Engineer: The target is the major type 1 subunit fimbrin (pilin) from Cedecea sp. NFIX57.

Target sequence: MNTNMKKIVLALMAVGTCVSAPQAFAARSTYGGSGTLHFQGGVTDGACTIDTTSVNQTISLPEVKVSRLKSAGDVAGETDFHIKLTDCDITTFHTAMVKFTGISGVTGTPANTFSPDTSAADRAKNVGLQIKDSGGHVLTPSLDSTPQALTPGTDQIDFTAAYQAGAAVTPGSFNATVGFAVDYQ

Starting binder: NKLSRRERMKRAFKRAEKYYNSRALYLSSKAREAKKKGKDNPEYIRYFAAFKKAAAKRKFYLKLYWALQ

In silico complex, binder last:
């Protein structure tokens, strides 16, 4: 087996591919589309599940005149909303509290409010979002609500949102985003 | 000063909801203490049953409040 024989054997081995031929099937039909599905959800050991309508809800505040919001502390546009709870099992945990999180401290907003998004050039200024629990307590960012007793099955936790002035409010759009978490006890 | 009949009823339902929520929180505390002696403790069974009734009344008056919105 000289060097030339080794080259010939190597060339034959390199050329002699074992073709496990894919079974050539008839041409596949052409399809005109594809897409992406996004699945979101969660699994909890809490007393309840949060209804899907409450996970990402939009609360529409009424449009209000600046004359209702001309002095620091003025409140207008009170709007009731709730977090709907489903599949409640109260054998381990009997009560729930809610904590809201979000931006605060934007110039001109009251200290006890959530601040609006500041990216819009046409935004109203000197106005924050006030949230109260059903007991009438103002919920500052990261403050737990008054505990609420739960019932089995379907229940809800109630709140009131409103505009609150830190100074004379200027007209414009208002958009605020707050997160929430439910804590069971 | 001049609250409408509807507004007076809404306030009354909200007061009732607050009352029964406070009642339910008290009964939950008593039930939790009694449960330390076991889930078959007669005091636990009684306090938890009373809690469920108070919680159901809280929910009932909250539904009445929303019916007037």

Analyst: Every structure and effect discussed here is computed rather than measured.

Engineer: The first trial is K18→R, in the binder's first helix. What happens?

Analyst: It is predicted to be neutral. K18 rests against the target's loop residue G135 and hydrogen-bonds to its backbone. Arginine keeps the packing and bonds to the backbone of S134 instead, so either long, basic side chain seems to serve. The starting design remains the parent, the best so far, on which each swap is made.

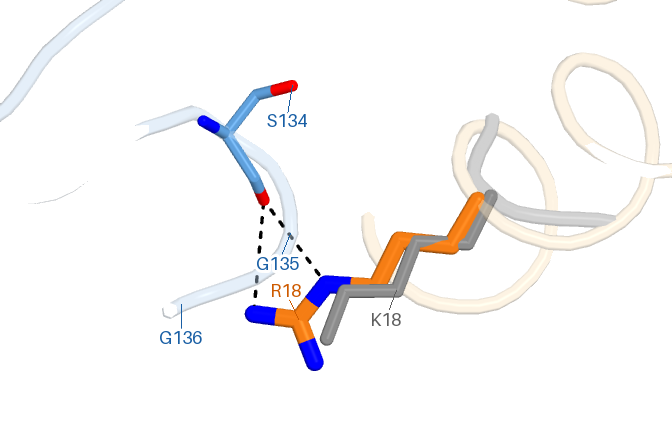
K18→R near target S134, G135 and G136, with the old side chain gray, the new one orange and target residues blue. Throughout, dashed lines are the polar contacts of just the one model drawn; the text counts only contacts that most of the models share.

Engineer: What about K59→D, in the second helix?

Analyst: That scores far below the parent. K59 lies against target T151 and hydrogen-bonds to the backbone of T154. With aspartate, the binder has no reliably predicted placement. A short acid probably cannot replace that bond, and the target's nearby D155 may repel it.

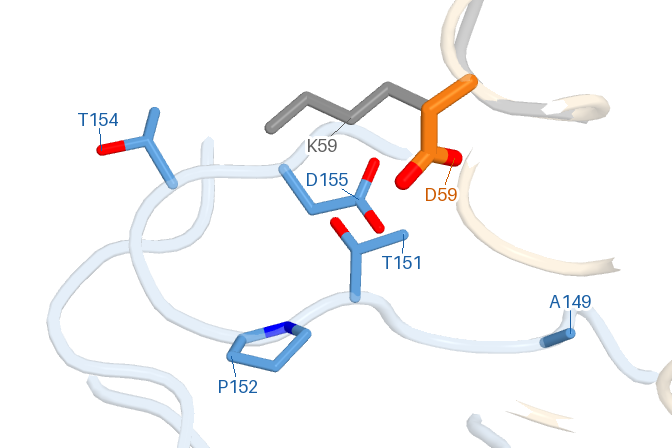
K59→D laid onto the parent's pose, with target A149, T151, P152, T154 and D155.

Engineer: And F51→L, on the same helix?

Analyst: It scores level with the parent. F51 packs against target H94 and A149, while the smaller leucine reaches only H94. The binder's F48 leaves H94 for target T91, and its K35 bonds to the T91 backbone, which may offset the loss. F51 stays.

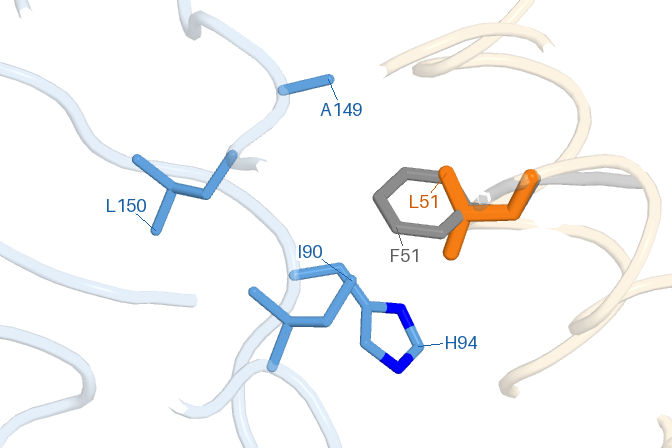
F51→L beside target I90, H94, A149 and L150.

Engineer: How does A55→Q fare?

Analyst: It is expected to be a much weaker binder. A55, in the second helix, only grazes the target loop at A149, L150 and T151. The glutamine variant yields no trustworthy arrangement of the complex, which suggests there is little room for a longer side chain.

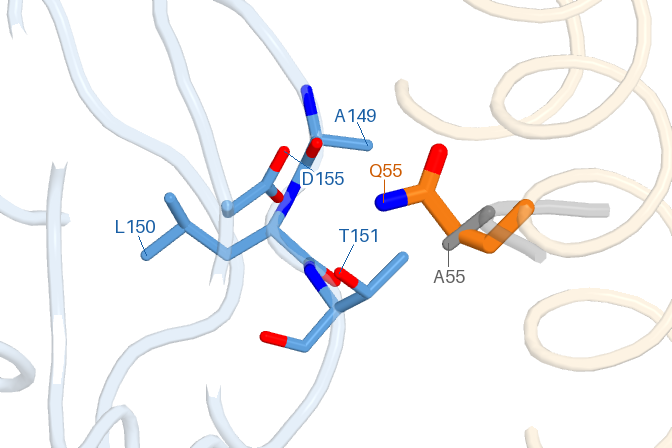
A55→Q facing target A149, L150, T151 and D155.

Engineer: What does Q69→N do at the binder's C-terminus?

Analyst: The swap is predicted to be neutral, and is not kept. Both amides hydrogen-bond to D80 on a target strand, so the shorter reach appears sufficient. The binder's K14 loses its packing against target S134 at no evident cost.

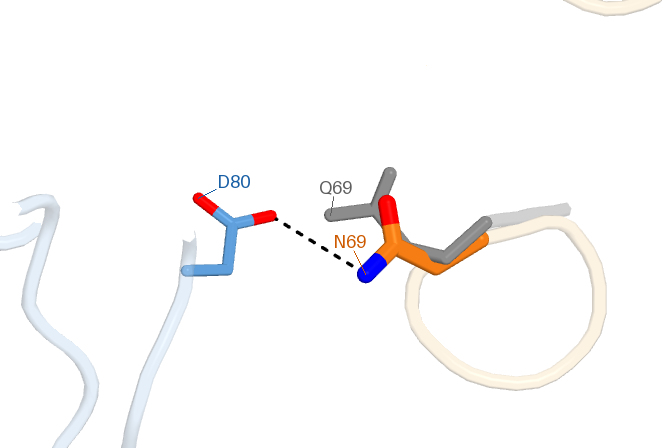
Q69→N next to target D80.

Engineer: What about R58→L, in the second helix?

Analyst: It is predicted to be strongly deleterious. R58 packs against target Q148, hydrogen-bonds to the A149 backbone and forms a salt bridge with D155. Leucine can offer neither polar interaction, a plausible reason why the binder's position becomes uncertain.

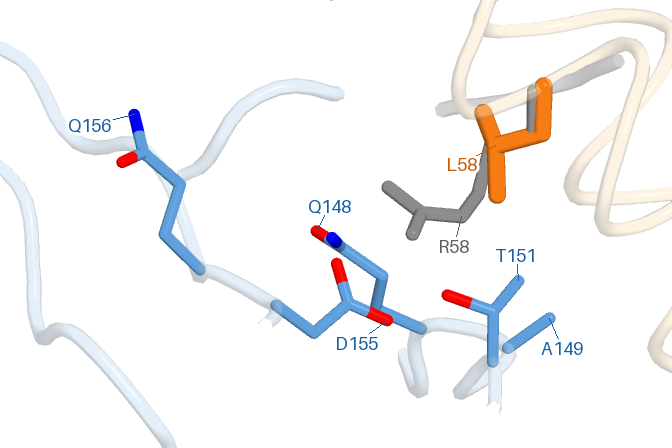
R58→L among target Q148, A149, T151, D155 and Q156.

Engineer: And R58→H at the same position?

Analyst: That scores below the parent. Histidine keeps the packing against Q148 but loses the backbone bond and salt bridge, and binder K14 comes away from S134. Taken with leucine, this suggests the site needs arginine's reach and positive charge, so R58 stays.

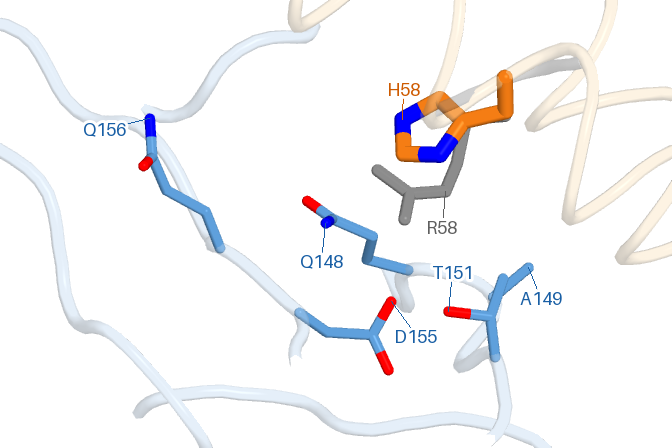
R58→H with target Q148, A149, T151, D155 and Q156.

Engineer: How does S28→D do, in the first helix?

Analyst: It is predicted to be beneficial, and becomes the parent. Serine packs against the target's strand residue H94 and hydrogen-bonds to it; aspartate keeps only the bond. Elsewhere on the binder, R32 gains a bond to H94, F51 reaches T95 and L62 reaches Q156, while packing is lost between K14 and S134, L25 and T95, and F48 and I90. The carboxylate may be a better partner for histidine and may help orient R32, one helical turn away.

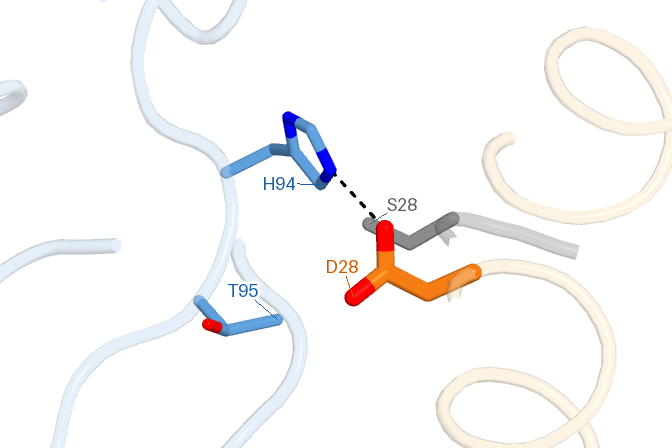
S28→D beside target H94 and T95.

Engineer: What does F51→L do now that D28 is present?

Analyst: This time it scores far below the parent. F51 here spans target H94, T95 and A149. Leucine touches only H94, and binder R32 loses its bond to that histidine. The ring seems to matter more in this arrangement, so a swap tolerated in one parent need not be tolerated in another.

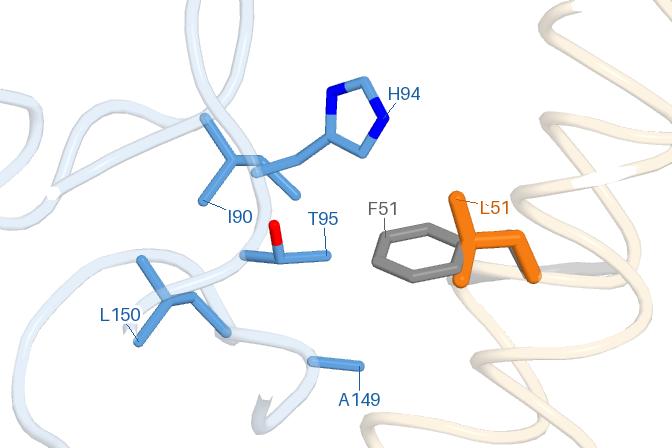
F51→L in the D28 design, with target I90, H94, T95, A149 and L150.

Engineer: And K59→Q?

Analyst: It is predicted to be neutral, so K59 stays. Glutamine preserves lysine's packing on T151 and its bond to the T154 backbone, and adds a hydrogen bond to T151. Binder R58 also bonds to the Q156 backbone, though the additions bring no clear gain. Alongside the aspartate result, this suggests that length and a hydrogen-bond donor matter here more than positive charge.

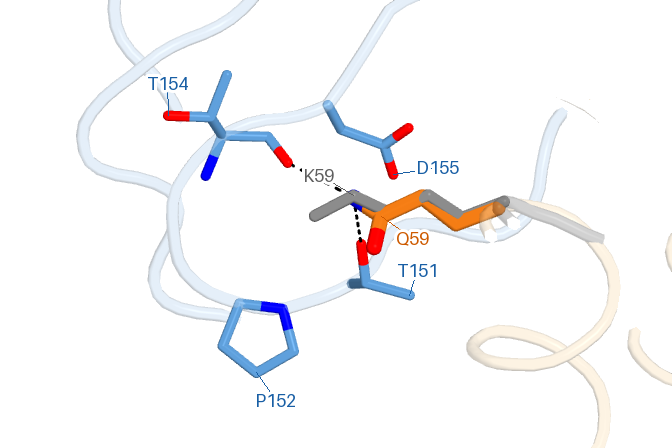
K59→Q near target T151, P152, T154 and D155.

Engineer: What happens with F48→R, in the second helix?

Analyst: It is expected to be a weaker binder. F48 packs against target H94. Arginine does too, and adds hydrogen bonds to H94 and the I90 backbone. However, binder R32 loses H94, F51 loses T95 and K52 loses I90. The new bonds apparently do not make up for disturbing those neighbors.

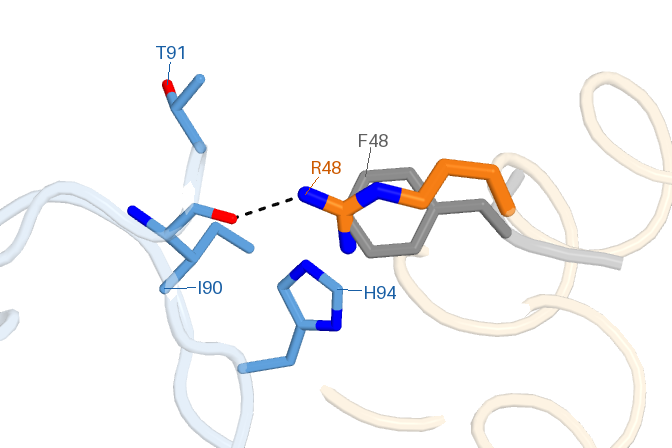
F48→R beside target I90, T91 and H94.

Engineer: And F48→V?

Analyst: Valine also scores below the parent. It makes no lasting contact with the target, and the same R32, F51 and K52 contacts disappear. Since a long polar residue and a small hydrophobic one share those losses, the phenylalanine ring probably helps seat this whole patch around H94.

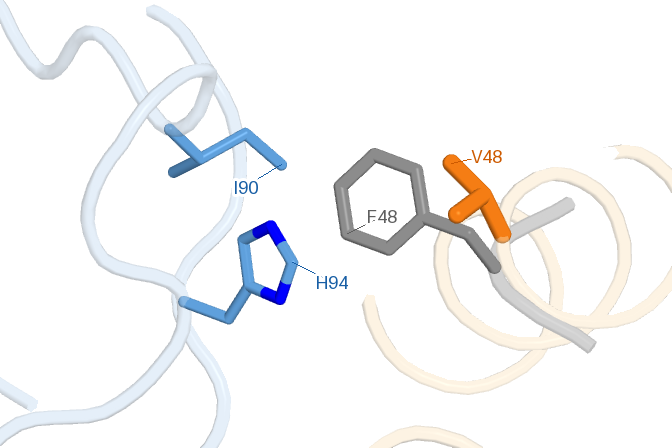
F48→V with target I90 and H94.

Engineer: How about A55→K?

Analyst: The swap is predicted to be highly deleterious. In this parent, A55 sits against target A149, and lysine leaves the binder without a dependable placement. As with glutamine, crowding is the likely cause, even though the acidic D155 is nearby.

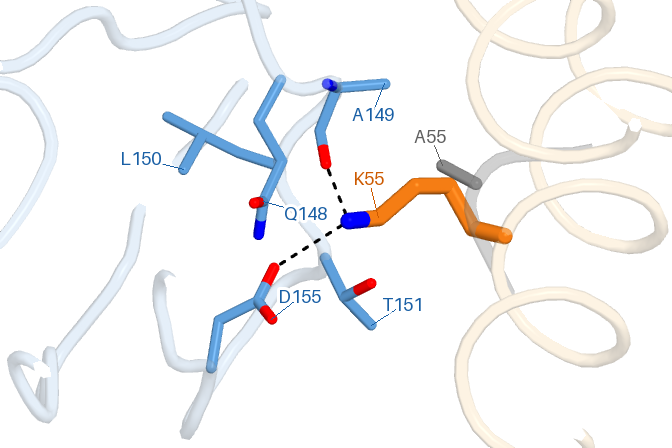
A55→K facing target Q148, A149, L150, T151 and D155.

Engineer: What does N21→P do in the first helix?

Analyst: It scores far below the parent. N21 hydrogen-bonds to the backbone of target P147 and A149 and packs against Q148. Proline holds no consistent contact, and binder K18 loses its hold on G135, although K59 gains a bond to T151. Proline both removes the amide and tends to distort helices, and this trial cannot separate those effects.

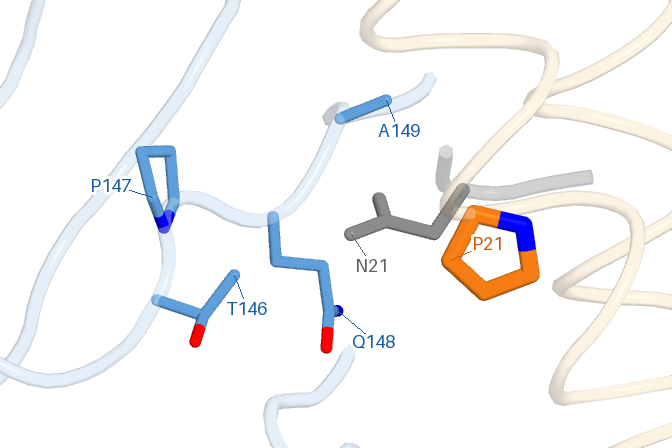
N21→P along target T146, P147, Q148 and A149.

Engineer: And A24→K, a turn further along?

Analyst: That is expected to be a far weaker binder. A24 only brushes target A149, and with lysine no convincing bound arrangement emerges. As at position 55, the alanine may be useful because it is small enough to let the helix approach the loop.

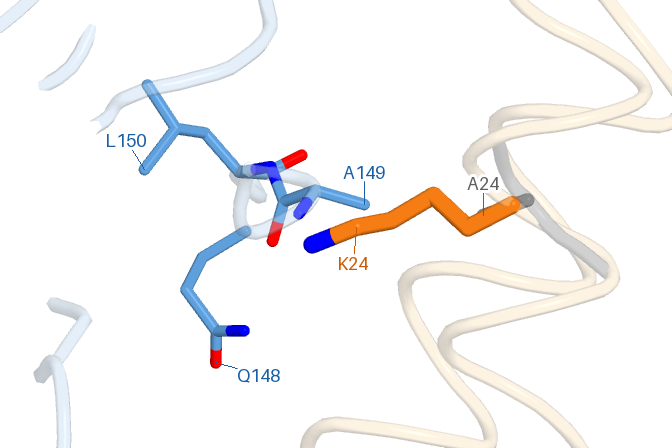
A24→K laid onto the parent's pose, with target Q148, A149 and L150.

Engineer: What about Q69→H?

Analyst: It scores about the same as the parent, and Q69 stays. Histidine packs against target D80 in place of glutamine's hydrogen bond. With asparagine also tolerated, this terminal position appears to contribute little that is specific.

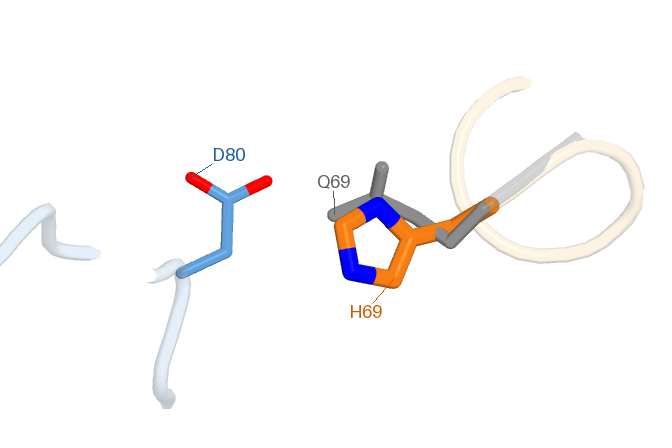
Q69→H next to target D80.

Engineer: How does L62→Q fare, in the second helix?

Analyst: It is predicted to be strongly beneficial, and becomes the parent. Leucine packs against Q156 and D158 on a target strand. Glutamine retains that packing and adds hydrogen bonds to the Q156 backbone and to D158, probably satisfying polar groups that leucine can only cover. Binder K14 and E17 also gain bonds to target S134, although E17 comes close to the similarly charged D158.

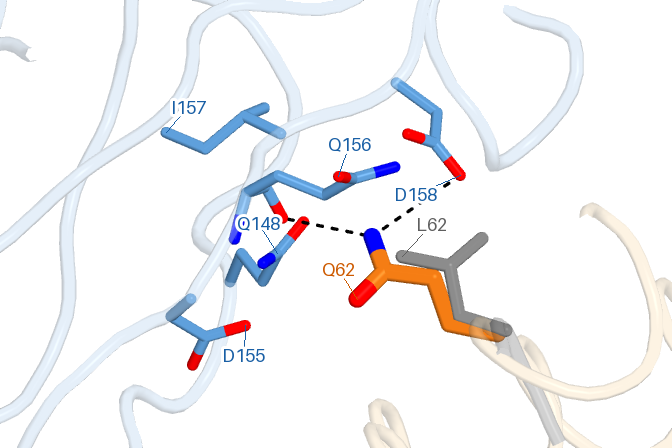
L62→Q against target Q148, D155, Q156, I157 and D158.

Engineer: Which design is best overall?

Analyst: The one carrying S28→D and L62→Q. It scores far above the starting design and has a confidently predicted interface.

Final binder: NKLSRRERMKRAFKRAEKYYNSRALYLDSKAREAKKKGKDNPEYIRYFAAFKKAAAKRKFYQKLYWALQ

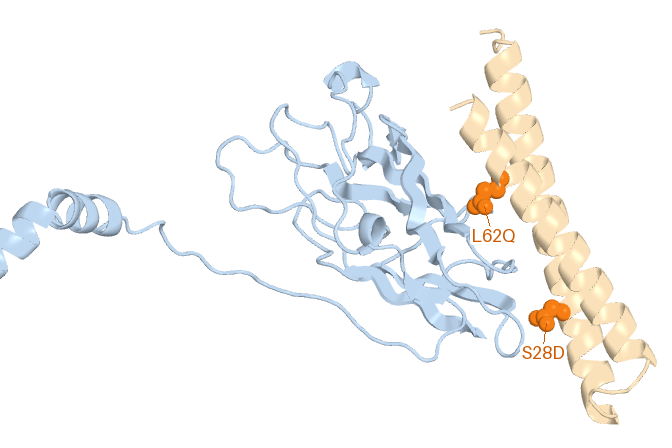
The whole final complex, with the target pale blue, the binder pale orange and side chains that differ from the start as orange spheres.

Engineer: What does this target want from a binder?

Analyst: Along the target's T154 to D158 stretch, the predictions favor long polar side chains: arginine at binder position 58 to pair with D155, lysine or glutamine at 59 to reach the T154 backbone, and glutamine at 62 to bond with Q156 and D158.

Around target H94, they favor aspartate at binder position 28 and phenylalanine at 48 and, with D28 present, at 51. At the loop containing A149, they favor asparagine at 21 to bond with the backbone, and small alanines at 24 and 55.

Binder position 18 accepts lysine or arginine, and 69 accepts glutamine, asparagine or histidine. Binder K14 pairs with D158, R32 bonds to H94 and the Q185 backbone, and Y65 and W66 cover D80, but no swap tests these residues directly.

The predictions disfavor long side chains at 24 or 55, proline at 21, aspartate at 59, leucine or histidine at 58, and loss of the aromatic rings beside H94, even for a residue that brings new hydrogen bonds.